# Mutating a minibinder against an Arthrobacter MerR family regulator

The target was a MerR family transcriptional regulator from an unclassified Arthrobacter, possibly a single domain of it.

Target sequence: MRIGELARRAGVSTRALRYYEEQGLLTPARTTAGHRIYTEASLARVQLIQLLFTAGLSSRLLVRLLPAIDAKYLELDLVARLEAERARLAANISELQAAHRRLGVLLDISADPDDRECATTLD

Starting binder sequence: MSEQEERRRLLFIILLSIVEEAFEQRYVEAKEEYERAKAAGGGEEAEEEFRAFARQFKRDFPQAVEILTNALFN

Backbone model:
């Protein structure tokens, strides 16, 4: 398939695909005439790249991670970097959940004077 | 289980955890946005936006798991 069809099927822009190529994350095949051609493996790769970017991984990390996935090989410092990313996400989730609970307490206080008094002592 | 299979499983578990936490973060953020909009008097519009998010989320998460599974085991 050509770049336009890959973009449509993957749900990304052709600019995103060229960026992935530029970063070394996606490597198209070539026809005998030298034209870029993409395969079903290219679509699977783009979907994986999209997923990992959405999860918050940097392009620098993906450059290391994608060859590790292909070779089924895992470096110890790559493991440490992936664990650090997981820890950052977990901390963000905890922060958001704490804020959500705090808002709920404040809203309950507004509806009930006894809850206002209770929340004052909790502070 | 071979050493290569153990490493593949480890990589899958770590990546799945990262993706699950990223999806959970997206859900919590969407829920907070909904609650803020509802508190500001936009309840019907906020509810429709959150419902649209939830429909997309229900499609996206199983697809994400499938993408990882195929990448590591196919």
């Amino acid at each position: 398939m050509r770049i336009g069809e890959l973009a449509r099927r993957a749900g990304v822009s052709t600019r995103a695909l060229r960026y992935y190529e530029e970063q070394g994350l996606l490597t198209p095949a070539r026809t005998t005439a030298g034209h870029r051609i993409y395969t079903e493996a290219s679509l699977a790769r783009v979907q994986l790249i999209q997923l990992l970017f959405t999860a918050g991984l940097s392009s620098r990390l993906l450059v290391r991670l994608l060859p590790a996935i292909d070779a089924k090989y895992l470096e110890l410092d790559l493991v440490a970097r992936l664990e650090a990313e997981r820890a950052r996400l977990a901390a963000n989730i905890s922060e958001l959940q704490a804020a959500h609970r705090r808002l709920g307490v404040l809203l309950d206080i507004s509806a009930d004077p006894d809850d206002r008094e209770c929340a004052t002592t909790l502070d | 289980m071979s050493e290569q299979e153990e490493r593949r499983r480890l990589l899958f578990i770590i990546l799945l955890s990262i993706v699950e936490e990223a999806f959970e973060q997206r859900y919590v953020e969407a829920k907070e946005e909904y609650e803020r909009a509802k508190a500001a008097g936009g309840g019907e519009e906020a509810e429709e936006e959150f419902r649209a998010f939830a429909r997309q989320f229900k499609r996206d998460f199983p697809q994400a798991v499938e993408i990882l599974t195929n990448a590591l085991f196919n």

All structures and binding outcomes described here came from computation, and none was measured.

## Step 1: E29R

E29R, in the binder's first helix, was predicted to weaken binding relative to the starting design, which served as the template (the best design so far). Arginine rested against target L96, as glutamate had. Elsewhere, hydrogen bonds from binder E24 to target Q97 and from binder E32 to the backbone of target H100 disappeared, though these may not have been the cause.

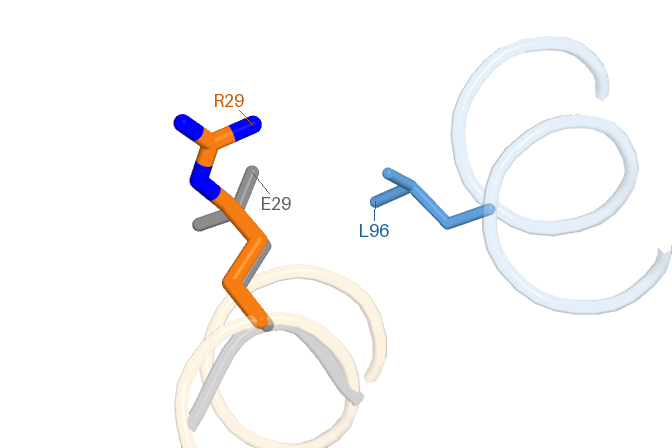
E29R beside target L96, with the old side chain in gray, the new one in orange and target residues in blue. Here and below, any dashes link polar atoms that lie close in one sampled model; some don't hold up in repeat predictions, and the text doesn't count them.

## Step 2: S17Y

With S17Y, predicted affinity decreased sharply. Both serine and tyrosine lay against target R86, so the large ring found no new partner, and binder E32 lost its hydrogen bond to the target backbone. This first-helix site may suit a small side chain, although the contacts did not account for so large a drop.

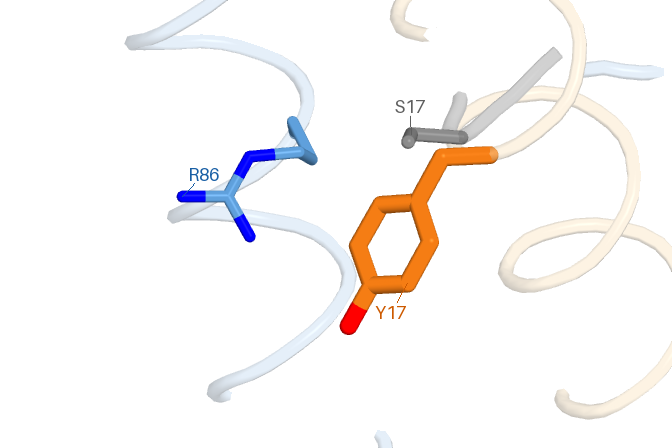
S17Y and target R86.

## Step 3: Q25V

The calculation was essentially indifferent to Q25V. Valine kept glutamine's contact with target L96 and also reached I93, a natural pairing of hydrophobic groups. Binder E24 lost its hydrogen bond to target Q97, so either that bond mattered little or the new packing offset it. The template was unchanged.

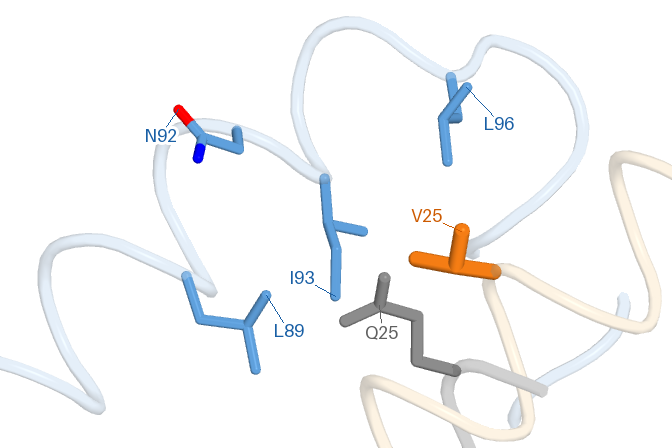
Q25V among target L89, N92, I93 and L96.

## Step 4: L72N

L72N, near the end of the binder's second helix, was predicted to be severely damaging. Leucine had packed against target I69, whereas the asparagine variant could not be placed on the target with confidence. A shorter, polar side chain would probably be a poor cover for that hydrophobic surface.

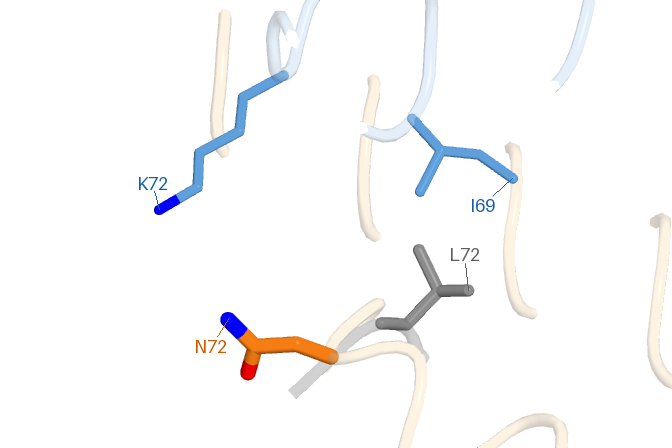
L72N near target I69 and K72.

## Step 5: E35K

The E35K variant was expected to be a weaker binder. Glutamate, far along the first helix, had only grazed target H100, while lysine packed against it and formed a hydrogen bond. Meanwhile, binder E32 lost its bond to the backbone of the same histidine. A new hydrogen bond was thus no guarantee of a better design.

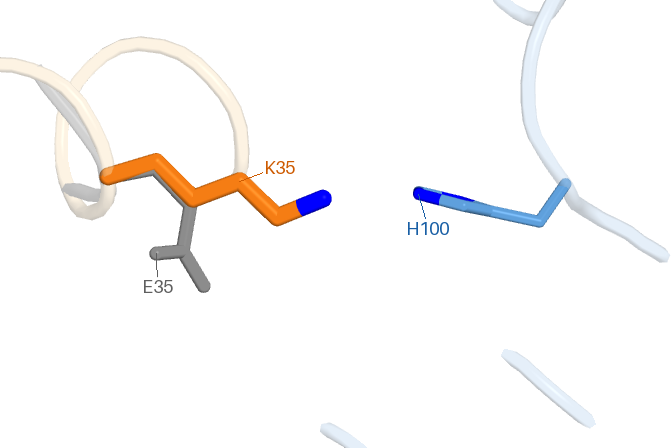
E35K beside target H100.

## Step 6: L15Q and K31Q

Together, L15Q and K31Q were strongly disfavored by the calculation, and no reliable pose emerged. Binder L15 had nestled among target L65, I69 and L82, whereas K31 had scarcely reached target H100. Placing a polar amide in that hydrophobic cluster was the likelier problem, but neither mutation was tested alone.

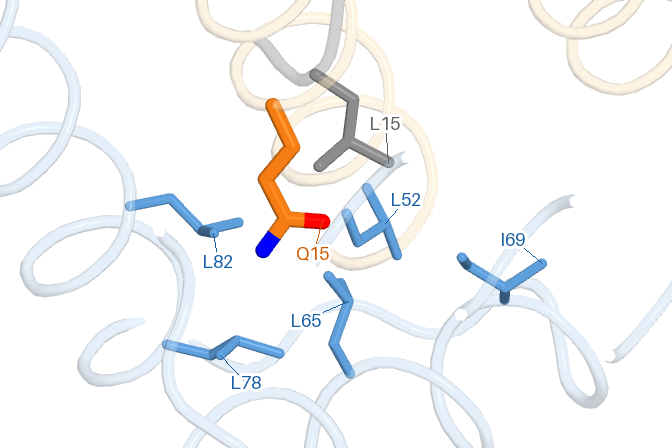
L15Q, laid onto the template's pose, among target L52, L65, I69, L78 and L82.

## Step 7: I67Q

I67Q was predicted to weaken binding greatly. From the second helix, isoleucine had contacted target Q47, L48 and L51, and with glutamine the binder's placement became uncertain. The target's leucines offer an amide no side-chain hydrogen bonds, which suggested that this position needed hydrophobic character.

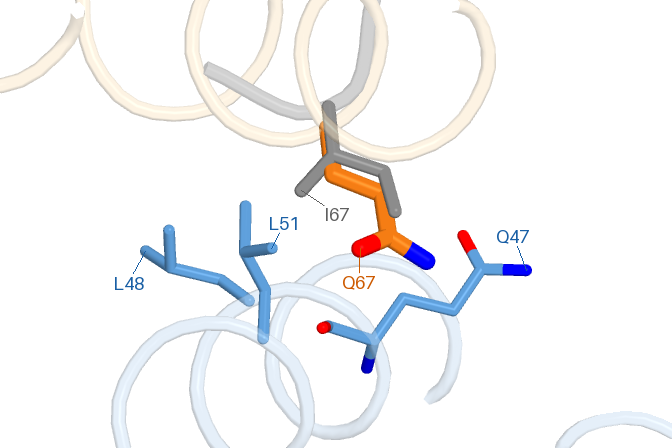
I67Q, laid onto the template's pose, against target Q47, L48 and L51.

## Step 8: L10F and L11W

Predicted affinity decreased steeply with L10F and L11W, both early in the first helix. L10 had only brushed target L74, and phenylalanine packed against L74 and V79. Tryptophan retained L11's contacts with target L65, I69 and L74 and added A68 and L82.

However, binder L15 lost touch with target L65, and binder E32 lost its backbone hydrogen bond. The rings may have crowded a patch that leucines already fitted, though their separate effects were unknown.

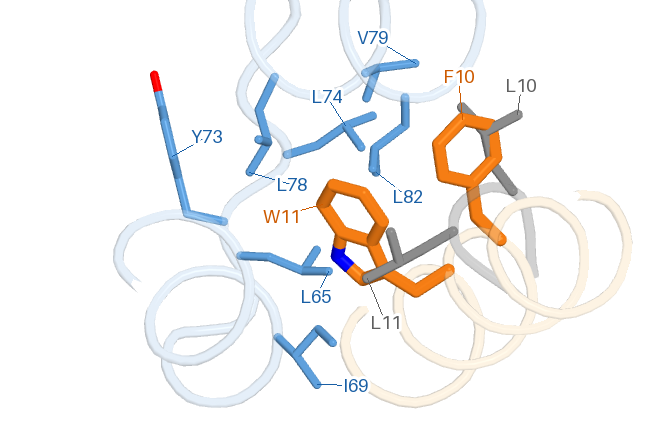
L10F and L11W with target L65, I69, Y73, L74, L78, V79 and L82.

## Step 9: L72R

The L72R variant was expected to be a far weaker binder. As with asparagine, leucine's contact with target I69 gave way to a complex that could not be modelled confidently. Nearby target K72 might have repelled arginine, but the loss of a hydrophobic side chain was the simpler explanation for both variants.

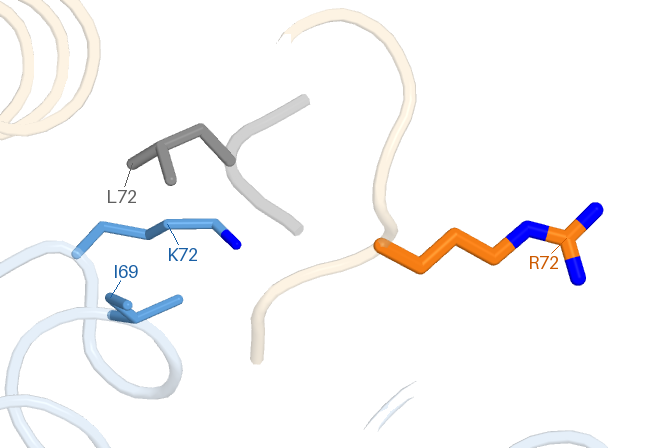
L72R, laid onto the template's pose, near target I69 and K72.

## Step 10: E24V

E24V was predicted to be damaging. Glutamate had lain along target I93 and hydrogen-bonded to Q97, while valine held no consistent contact. The binder shifted, separating its E29 from target L96 and its E32 from target H100. Since the Q97 bond had vanished harmlessly in step 3, the longer side chain's reach to I93 may have mattered more.

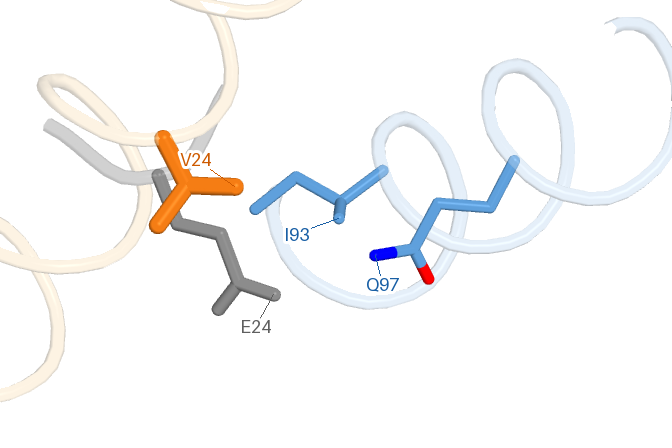
E24V with target I93 and Q97.

## Step 11: I14L and V28L

The combination of I14L and V28L was favored by the calculation and became the template. In the first helix, L14 kept isoleucine's contact with target L82 and added V79, while L28 kept valine's contact with target L96 and added Q97. Binder Q25 gained a hydrogen bond to target N92.

Modest reshaping of hydrophobic side chains plausibly improved the fit, although neither mutation could be credited individually. Binder E21 lost contact with target A90, and E32 again lost its backbone hydrogen bond, so that bond was evidently dispensable.

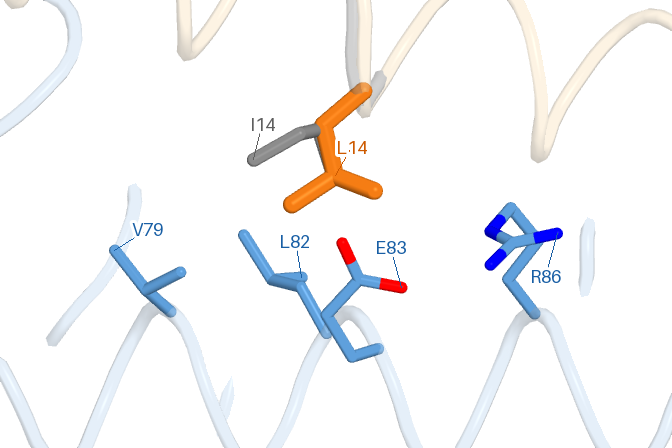
I14L among target V79, L82, E83 and R86.

## Step 12: E32I

E32I was predicted to strengthen binding and was carried forward. In the new template, glutamate had made only glancing contact with target H100, but isoleucine packed against both H100 and L96. Binder Q25 also settled against target N92, and binder E35 formed a hydrogen bond to H100. Replacing a marginally engaged charge with a hydrophobic group probably extended the packed surface along the first helix.

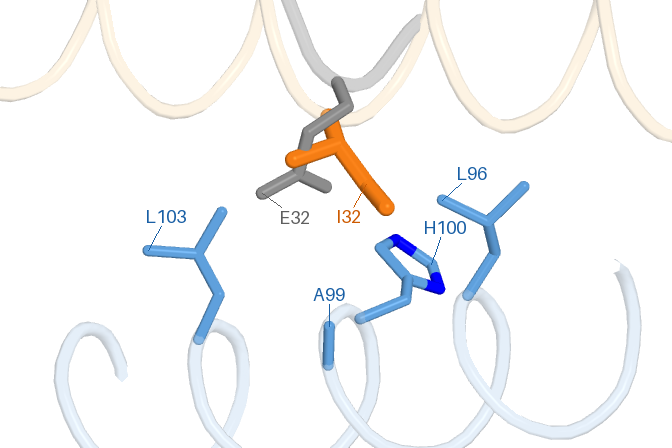
E32I among target L96, A99, H100 and L103.

## Step 13: Q25T

Predicted affinity hardly moved with Q25T, and the template retained glutamine. Threonine preserved the contact with target L96 but gave up both the packing and the hydrogen bond with N92. Alongside Q25V, this suggested that position 25 was permissive, at least for side chains that still reached L96.

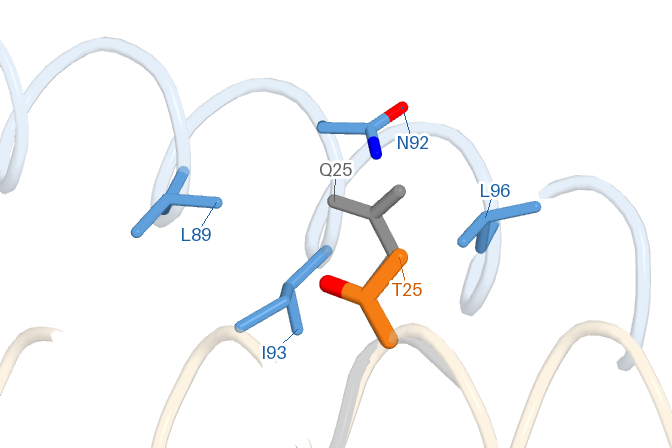
Q25T among target L89, N92, I93 and L96.

## Step 14: L11Q and L68Y

Pairing L11Q with L68Y was predicted to be highly damaging. Binder L11 had touched target I69 and L74, whereas glutamine touched L74 and V79. On the second helix, tyrosine kept L68's contact with target L51 and added L52.

Binder E21 gained contact with target R86, but binder L10 left target L74 and binder L72 left target I69. Poorer coverage of I69 was a plausible cause, with either the polar glutamine or the bulky tyrosine potentially responsible.

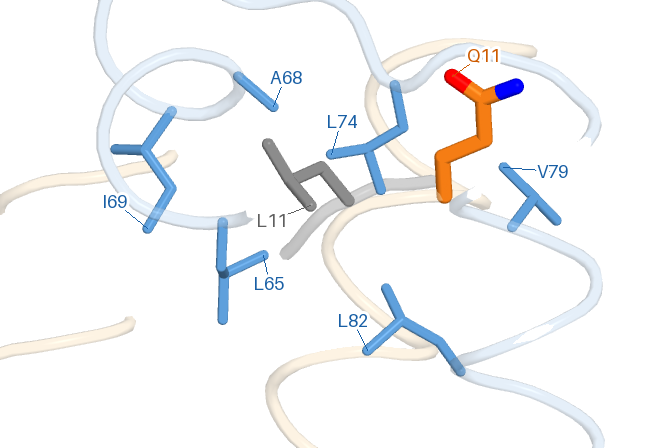
L11Q with target L65, A68, I69, L74, V79 and L82.

## Step 15: L15M and F23W

L15M and F23W together were predicted to be tolerated, with no clear gain, and were not kept. Methionine maintained leucine's contacts with target L65 and L82 but missed I69. Tryptophan packed against target L51 and T54, where phenylalanine had only skimmed L51, and binder L68 lost its own L51 contact. Unlike glutamine in step 6, methionine kept position 15 hydrophobic, which may explain the contrast, although both came with a second mutation.

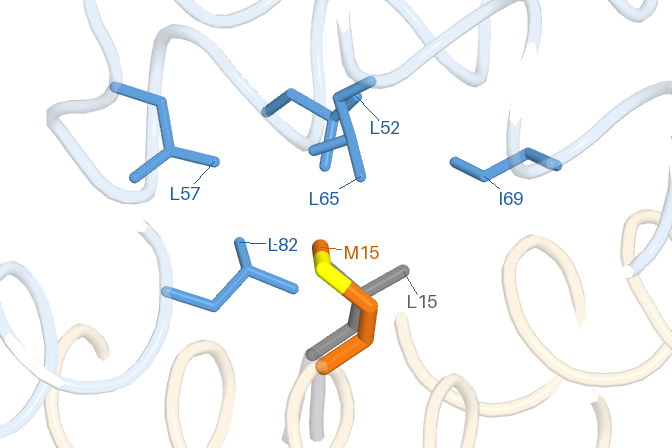
L15M among target L52, L57, L65, I69 and L82.

## Step 16: L10I

The L10I variant was expected to bind about as well as the template, which stayed in place. Isoleucine did not sustain leucine's contact with target L74, and a salt bridge between binder E21 and target R86 also disappeared. Neither interaction appeared essential in this setting.

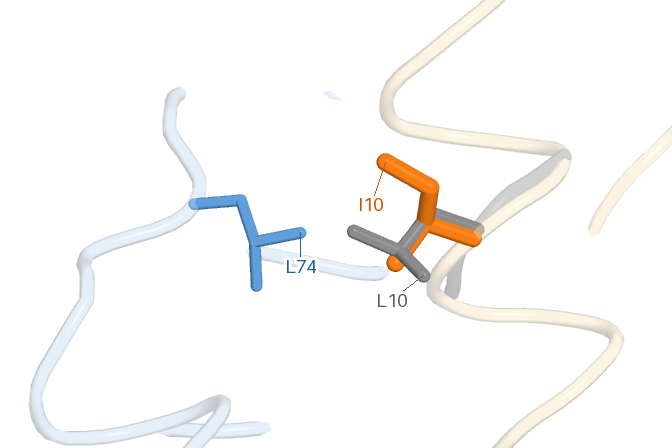
L10I beside target L74.

## Step 17: L16F

L16F was predicted to be advantageous and joined the template. Neither leucine nor phenylalanine touched the target consistently, so direct contact did not explain the gain. Further up the first helix, binder R7 acquired a hydrogen bond to target Y73 and packed against L76, while binder L10 moved from target L74 to V79. The ring may have subtly changed how the helix sat.

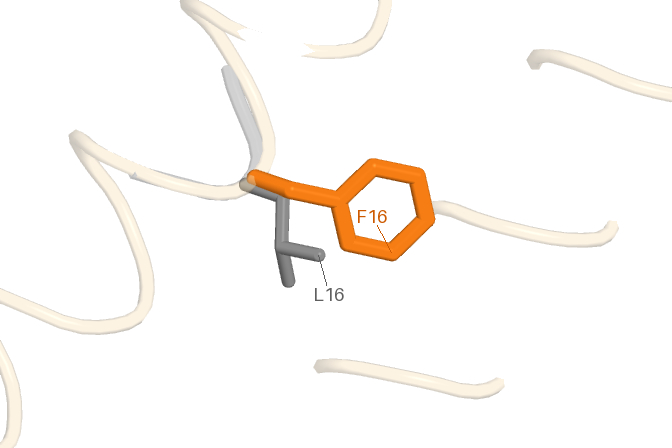
L16F, with no target residue close enough to be drawn.

## Step 18: E29D

E29D was disfavored by the calculation and was not retained. Aspartate still touched target L96, leaving the result unexplained by the contacts. Both reversing the charge in step 1 and keeping it on a shorter side chain lowered predicted affinity, so charge alone could not account for the preference for glutamate.

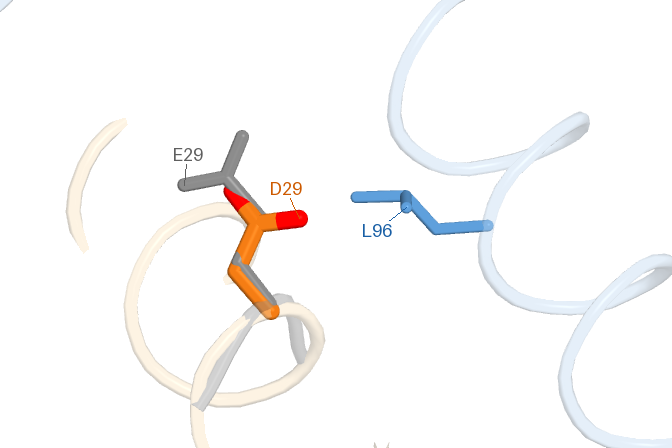
E29D beside target L96.

## The final design

The best design carried I14L, L16F, V28L and E32I. It was expected to be a much stronger binder than the starting design, and its interface was modelled with confidence.

Final binder sequence: MSEQEERRRLLFILLFSIVEEAFEQRYLEAKIEYERAKAAGGGEEAEEEFRAFARQFKRDFPQAVEILTNALFN

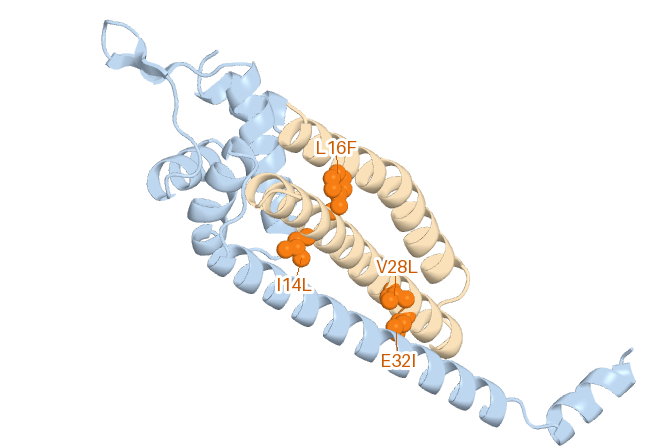
The final complex, with the target in pale blue, the binder in pale orange and the mutated side chains as orange spheres.

## What this target wants from a binder

The predictions favored a long hydrophobic stripe on the first helix. Binder L11, L14, L15 and I18 covered the patch formed by target L65, I69, L74, V79, L82 and L89. Further along, L28 and I32 met target L96, with I32 also reaching H100. Medium-sized aliphatic side chains suited these sites, and phenylalanine was preferred at position 16, outside the direct interface.

On the second helix, the calculations favored hydrophobic residues at position 67, against target L48 and L51, and at position 72. L72 lay against target I69 in earlier templates, although that contact was not evident in the final model.

Polar residues bordered this stripe, including binder R7 at target Y73 and binder E21 at target R86. Glutamate was preferred over the alternatives tried at positions 24, 29 and 35, while position 25 accepted glutamine, valine or threonine.

The predictions argued against polar or charged replacements at 67 and 72 and against tyrosine at 17. Less certainly, because the mutations were paired, they discouraged glutamine at 11 or 15 and aromatic rings at 10, 11 or 68. Overall, they favored well-fitted hydrophobic packing over added bulk or any single hydrogen bond.